User: How does this starting nanobody sit on its target, a nucleotidyltransferase domain-containing protein from Olsenella sp. YH-ols2217?

Target: MVLTIDRITQAVHSACRGRPVSAAFLFGSYARGEATAESDVDLRIECTGCYRFSDVLDIQEALERELGLSVDVLSKPKRLMAPEFRAALDRDERLICVTQ

Nanobody: QVQLVESGGGLVQAGGSLRLSCAASGIDIDLLRMAWYRQDPGKQRALVARIGFDGYARYDDSVKGRFTISRDNAKNTVHLQMNSLKPEDTAVYYCNARDSVYSKDYWGQGTQVTVSS

Co-folded model of the target and the binder:
Amino acid sequence: MVLTIDRITQAVHSACRGRPVSAAFLFGSYARGEATAESDVDLRIECTGCYRFSDVLDIQEALERELGLSVDVLSKPKRLMAPEFRAALDRDERLICVTQ
Amino acid sequence: QVQLVESGGGLVQAGGSLRLSCAASGIDIDLLRMAWYRQDPGKQRALVARIGFDGYARYDDSVKGRFTISRDNAKNTVHLQMNSLKPEDTAVYYCNARDSVYSKDYWGQGTQVTVSS
């Protein structure tokens, strides 16, 4: 089953509510329009200063429960990413959620 | 050149434990989804455990509560702690890394796990 970006966006809004997340971006095959039934949903989140690792795990679990698909959440700040990975991410990613 | 090298397999009696290791070189695993697969003779590889970028683990139902996947990004390694082993856990185990940005999978050579009754 290939989800729509609208469906993913609705789930992300719900999962991030009340958590220290300022923005969420879709990346990977879903962002490129290349998703198949076997594709993971790849999500990058930007966090506020009160961020805890448990928030990422809770978001992943909530999204997987709601969407019925594997979800991988990346919370590493872009400045800490390898330059080639960061450049590819910047090219492909799509903003799907801005909180507050 | 990216390489994944598994180690830690071997022969063990039922009820015993093994710890598989996967050492990555040529790529940093911190931006990769990592997994362990198993292959039985005559079958396709099957997912055993996977661990996402930030450490969220998922398991095949047959190994829940017995196996633990972990990652050590500083050492560029992934592990599978295999406890309470059963003869049906006998298989070749493969380390897998997926780079979602480049849509690329990497595989190790595999390590044999044999569990005797």
């Amino acid at each position: 089953m290939v989800l729509t970006i609208d469906r993913i966006t609705q789930a992300v809004h719900s999962a991030c509510r009340g958590r220290p997340v300022s923005a969420a971006f879709l990346f990977g095959s879903y962002a490129r329009g290349e998703a198949t039934a076997e594709s993971d949903v790849d999500l990058r989140i930007e966090c506020t200063g009160c961020y805890r690792f448990s928030d990422v795990l809770d978001i992943q679990e909530a999204l997987e429960r709601e969407l019925g698909l594997s979800v991988d959440v990346l919370s590493k700040p872009k400045r800490l990413m390898a330059p080639e990975f960061r450049a590819a991410l910047d090219r492909d990613e799509r903003l799907i959620c801005v909180t507050q | 050149q990216v390489q994944l090298v598994e180690s830690g397999g071997g022969l063990v009696q039922a009820g015993g434990s093994l710890r598989l290791s996967c050492a990555a070189s040529g790529i940093d695993i911190d931006l990769l989804r990592m997994a362990w697969y198993r292959q039985d003779p005559g079958k396709q590889r099957a997912l055993v455990a996977r661990i996402g970028f930030d450490g969220y683990a998922r398991y095949d139902d047959s190994v829940k509560g017995r196996f633990t996947i972990s990652r050590d990004n500083a050492k560029n390694t992934v592990h599978l702690q295999m406890n309470s082993l059963k003869p049906e856990d006998t298989a070749v185990y493969y380390c897998n890394a997926r780079d979602s940005v480049y849509s690329k999978d990497y595989w190790g050579q595999g390590t044999q796990v044999t569990v005797s009754s």

Model: All structures and outcomes here are predictions, with no binding measurements behind them. Numbering is sequential along each chain.

The binder's Leu31, Phe53 and Val101 cover a hydrophobic patch including target Phe27, Leu74 and Phe85. Around it, binder Asp30 pairs with target Lys76, while binder arginines meet target Asp40, Glu64 and Asp72.

User: What happens with L31W, G55F and V101M?

Model: This variant ranks worse and cannot be placed reliably. Binder Leu31 and Val101 both rest against target Phe85, so larger replacements may crowd the patch, though no single mutation can be blamed.

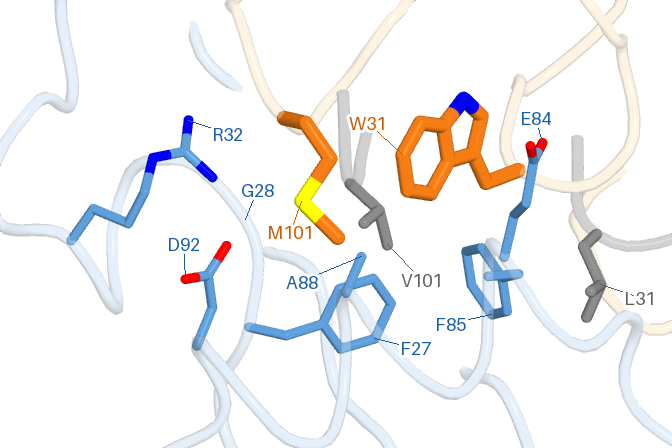
V101M and L31W near target Phe27 and Phe85, with old side chains gray, new ones orange and target residues blue. In every panel, a dashed line is a polar contact in that particular model; the discussion ignores those that don't recur across predictions.

User: And D54E in CDR2?

Model: The modelled interface improves, making this the running best. Like aspartate, glutamate lies against target Phe53 and Val56 and hydrogen-bonds to target Ser75, including its backbone. The partners are unchanged, but the longer side chain may reach them more comfortably.

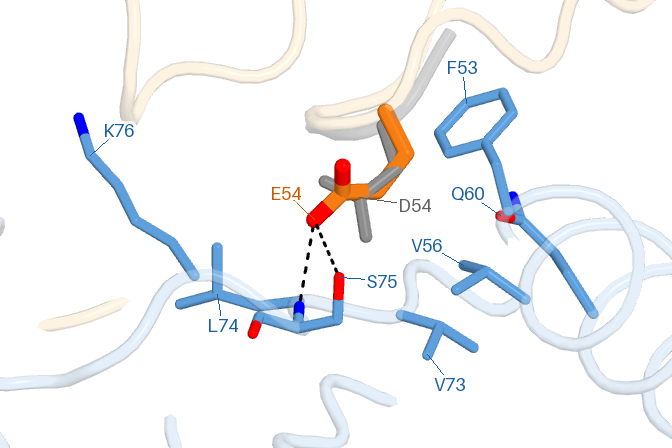
D54E beside target Phe53, Val56 and Ser75.

User: What about D99Y and Y102F in CDR3?

Model: The pair ranks better and is carried forward. Binder Asp99 only grazes target Phe85, whereas tyrosine packs against it and hydrogen-bonds to target Glu84. Binder Phe102 still touches target Ala88 but gives up a bond to Glu84's backbone. The added aromatic packing may outweigh this and lost contacts with target Asp40 and Asp42, though neither mutation is isolated.

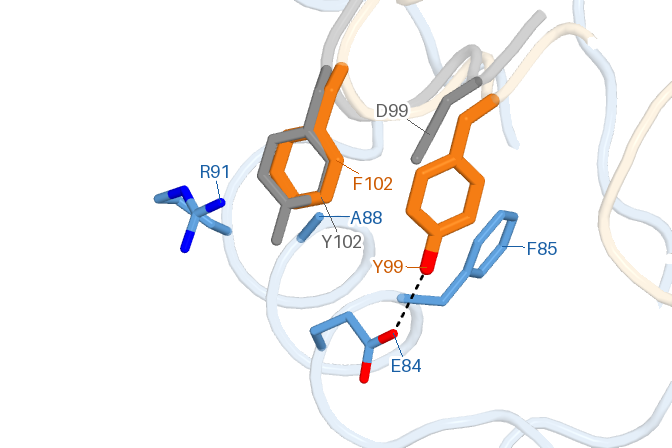
Y102F and D99Y near target Glu84, Phe85 and Ala88.

User: How do Y56G, R98Y and S103G fare?

Model: The ranking hardly moves, so they are not kept. The glycines give up packing on target Leu57, Gln60 and Glu61 and a hydrogen bond to target Arg32; binder Tyr98 finds no lasting partner. New CDR2 hydrogen bonds to target Gln60 and Lys76 may compensate.

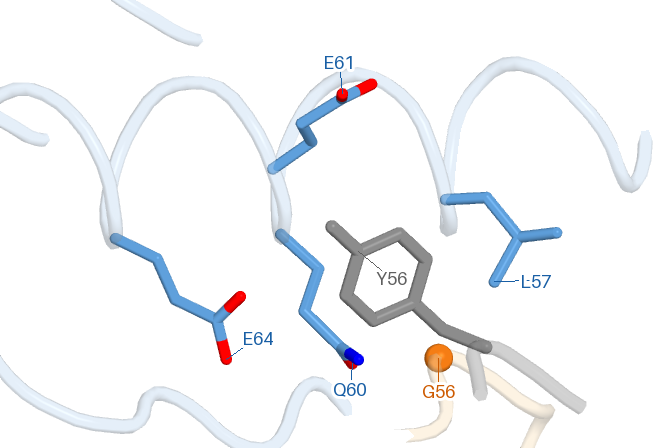
Y56G beside target Leu57, Gln60 and Glu61.

User: And Y56G alone?

Model: It ranks level with the running best. Removing the ring sacrifices most packing along the target's Leu57 to Glu61 helix, suggesting that this contact contributes little overall.

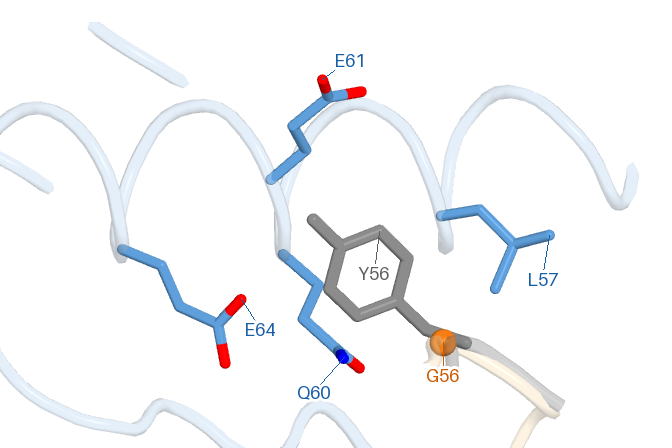
Y56G facing target Leu57, Gln60 and Glu61.

User: What do R50Y, F53L and G55P do?

Model: The modelled interface deteriorates sharply, with no dependable placement. Tyrosine cannot reproduce binder Arg50's salt bridges to target Asp40 and Asp72, leucine removes a ring from the hydrophobic patch, and proline may distort CDR2. Any could contribute.

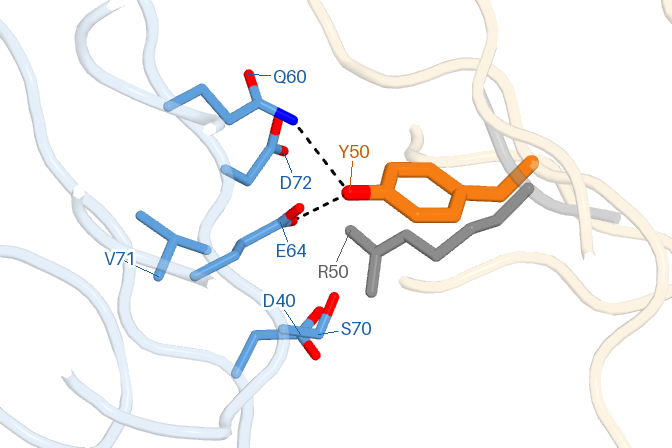
R50Y near target Asp40, Ser70 and Asp72.

User: What about R58K?

Model: It makes no appreciable difference. Lysine retains the salt bridge to target Glu64, so either positive side chain seems adequate.

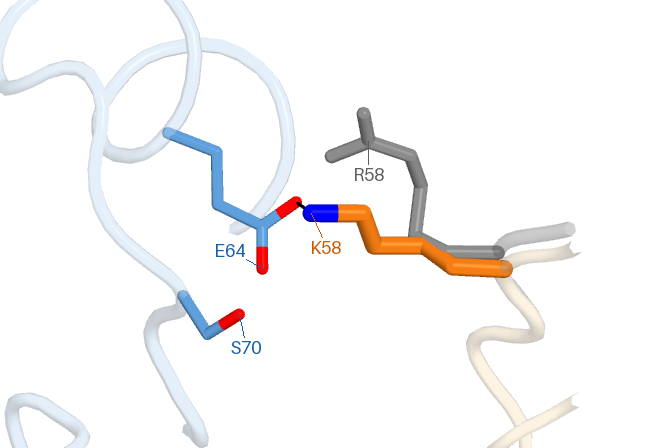
R58K near target Glu64 and Ser70.

User: And R58K with S100A?

Model: The pair ranks about the same and is set aside. The bridge to target Glu64 persists, and alanine settles against target Phe27, which serine only brushes, without evident benefit.

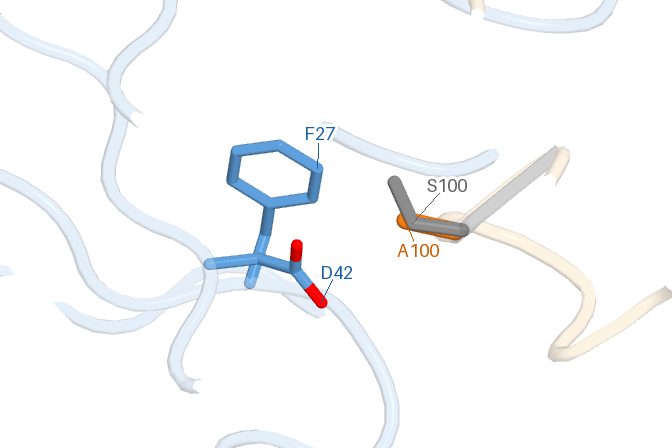
S100A near target Phe27 and Asp42.

User: How about D30Y with E54D?

Model: They are predicted to destabilize the complex. Binder Tyr30 packs against target Lys76 and Met81 and bonds to nearby backbone, but forfeits the Lys76 salt bridge. Binder Asp54 keeps its partners yet undoes the earlier gain, which could account for the decline.

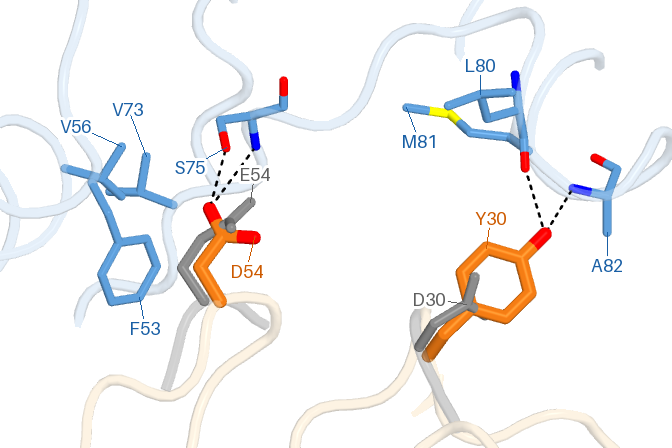
E54D and D30Y near target Val56, Ser75 and Met81.

User: And Y56G with S100A?

Model: The ranking is essentially unchanged. Packing on the target's Leu57 helix again proves dispensable, and alanine, like serine, only skims target Phe27 and Asp42.

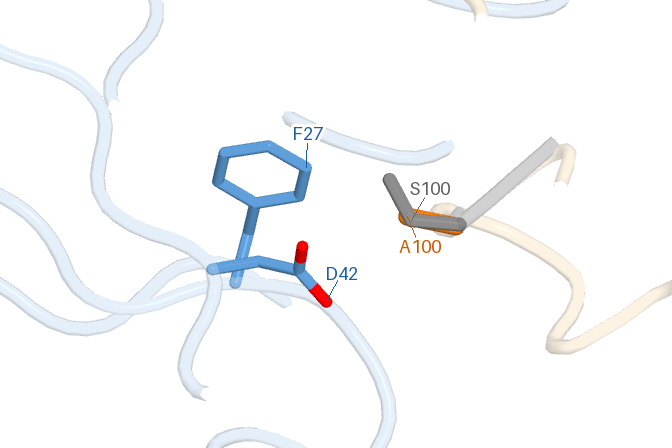
S100A beside target Phe27 and Asp42.

User: What follows from R33H and F53S?

Model: This variant ranks far worse. Binder His33 hydrogen-bonds to target Asp72 but loses arginine's salt bridge to target Asp40. Binder Ser53 abandons nearly all the ring's packing on target Phe27, Asp72, Val73 and Leu74. Emptying that site is a plausible cause, although the lost charge may also matter.

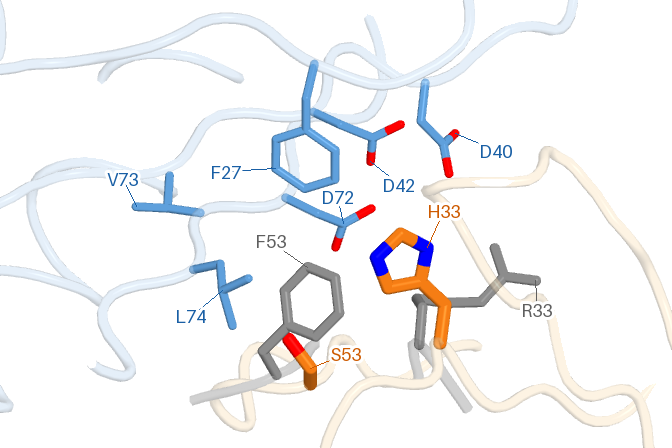
F53S and R33H near target Phe27, Asp40, Asp72 and Leu74.

User: What about L32A, E54D and R98Y?

Model: The modelled interface deteriorates. Binder positions 32 and 98 have no firm target contact before or after, while Asp54 here loses the hydrogen bonds to target Ser75. That again suggests glutamate fits better, though L32A could also unsettle CDR1.

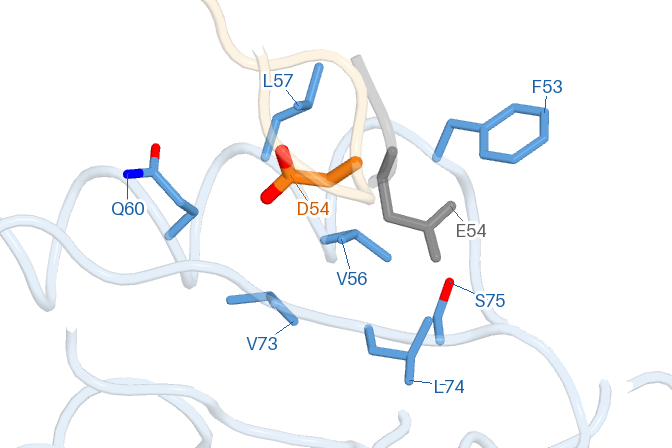
E54D near target Phe53, Val56 and Ser75.

User: And L31T?

Model: It ranks worse. Leucine spans target Leu74, Met81 and Phe85, but threonine reaches only Phe85. It is probably too short and polar for this patch.

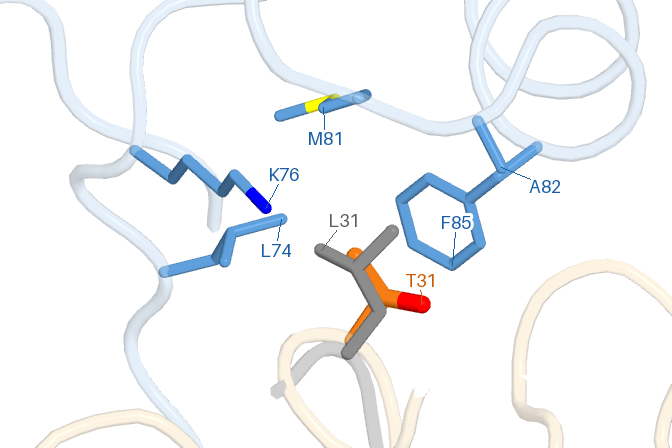
L31T facing target Leu74, Met81 and Phe85.

User: What do R58K, R98Y and S100A do together?

Model: They are predicted to stabilize the complex and become the running best. Binder Lys58 keeps target Glu64 and adds a hydrogen bond to target Ser70, while binder Ala100's backbone bonds to target Arg32. Binder Arg33 gains salt bridges to target Asp42 and Asp72, as binder Arg50 loses Asp72.

Binder Tyr98 has no stable target contact, so removing its charge may help indirectly by letting Arg33 settle. The other two mutations are neutral without it, but its earlier variants bring no gain, so the benefit seems to depend on the combination.

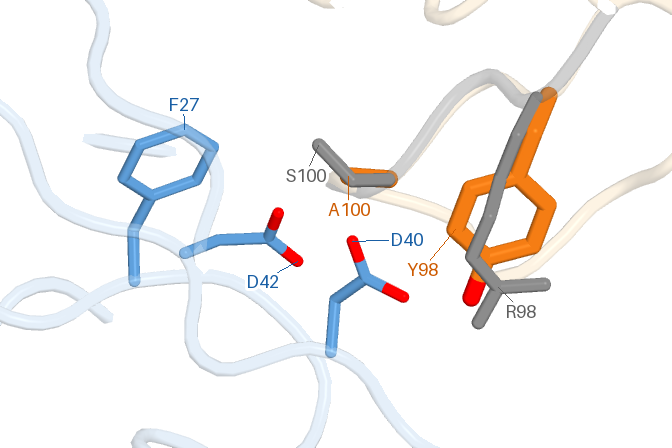
S100A and R98Y near target Phe27, Asp40 and Asp42.

User: How do G52S and E54F fare?

Model: They rank far below the running best. Binder Phe54 still touches target Val56 but cannot make glutamate's hydrogen bonds to target Ser75. Binder Ser52 makes only glancing contacts, and binder Phe53's backbone bond to target Asp72 disappears. Lost polar anchoring, a shifted loop or both may be responsible.

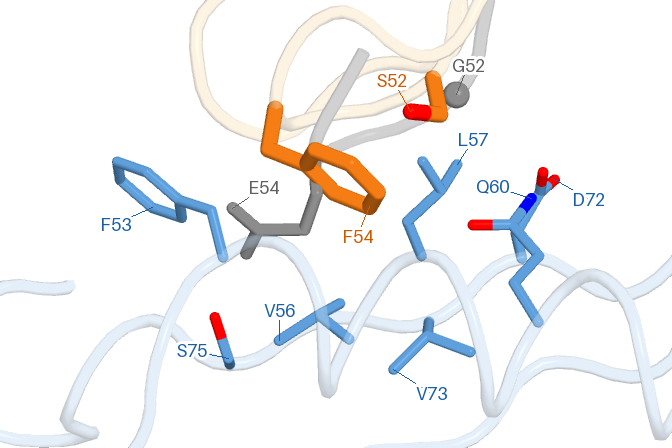
E54F and G52S near target Val56, Asp72 and Ser75.

User: What about S103G?

Model: The ranking holds steady, and it is not adopted. Serine's hydrogen bond to target Arg32 goes, while binder Val101 regains contact with target Leu89, so that bond appears expendable.

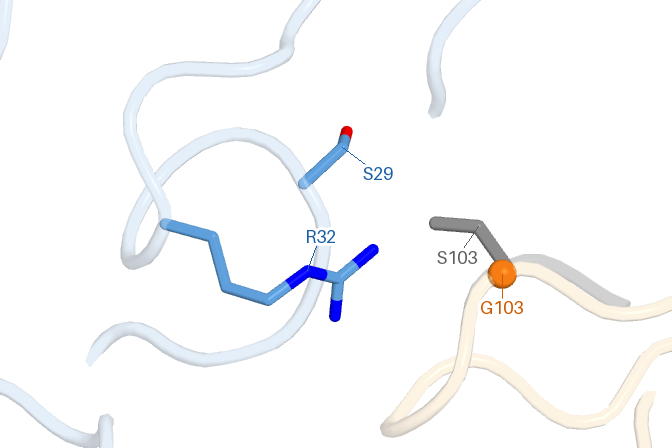
S103G near target Ser29 and Arg32.

User: And I29F in CDR1?

Model: There is no real change in rank. Neither side chain engages the target consistently. Binder Asp28 gains a salt bridge to target Lys76 and binder Phe102 leaves target Ala88, shifts that may cancel.

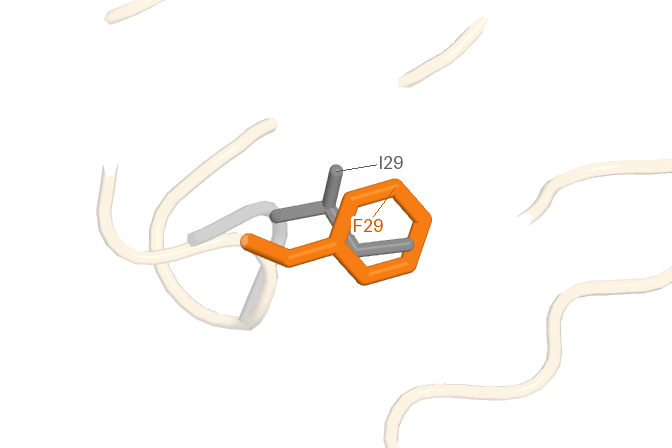
I29F, with no target residue close enough to be drawn.

User: Which design comes out best overall?

Model: The one carrying D54E, R58K, R98Y, D99Y, S100A and Y102F. It ranks far better than the start, with a confidently predicted interface.

Its sequence: QVQLVESGGGLVQAGGSLRLSCAASGIDIDLLRMAWYRQDPGKQRALVARIGFEGYAKYDDSVKGRFTISRDNAKNTVHLQMNSLKPEDTAVYYCNAYYAVFSKDYWGQGTQVTVSS

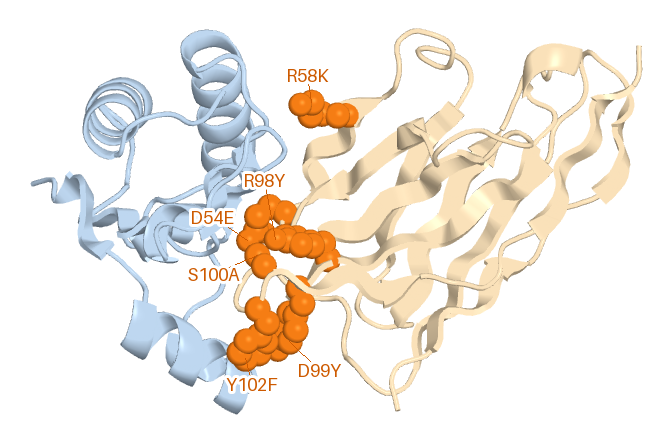
The whole final complex, target pale blue and binder pale orange, with side chains that differ from the start as orange spheres.

User: So what does this target want from a binder?

Model: The predictions favor well-fitted hydrophobic side chains over target Phe27, Leu74, Met81 and Phe85: binder Leu31, Phe53 and Val101, with Tyr99 alongside. Of these, only position 31 is tested alone.

Around that patch, they favor glutamate at binder position 54 for target Ser75, and positive charges at binder positions 33, 50 and 58 for target Asp40, Asp42, Asp72 and Glu64. The binder's Tyr56 and Ser103 side chains appear optional.

They argue against small polar residues at binder position 31 and aspartate at 54. On evidence from combined mutations only, they also discourage shrinking binder Phe53, enlarging Leu31 and Val101, putting phenylalanine at 54, or replacing Arg33, Arg50 or CDR2's Gly52 and Gly55.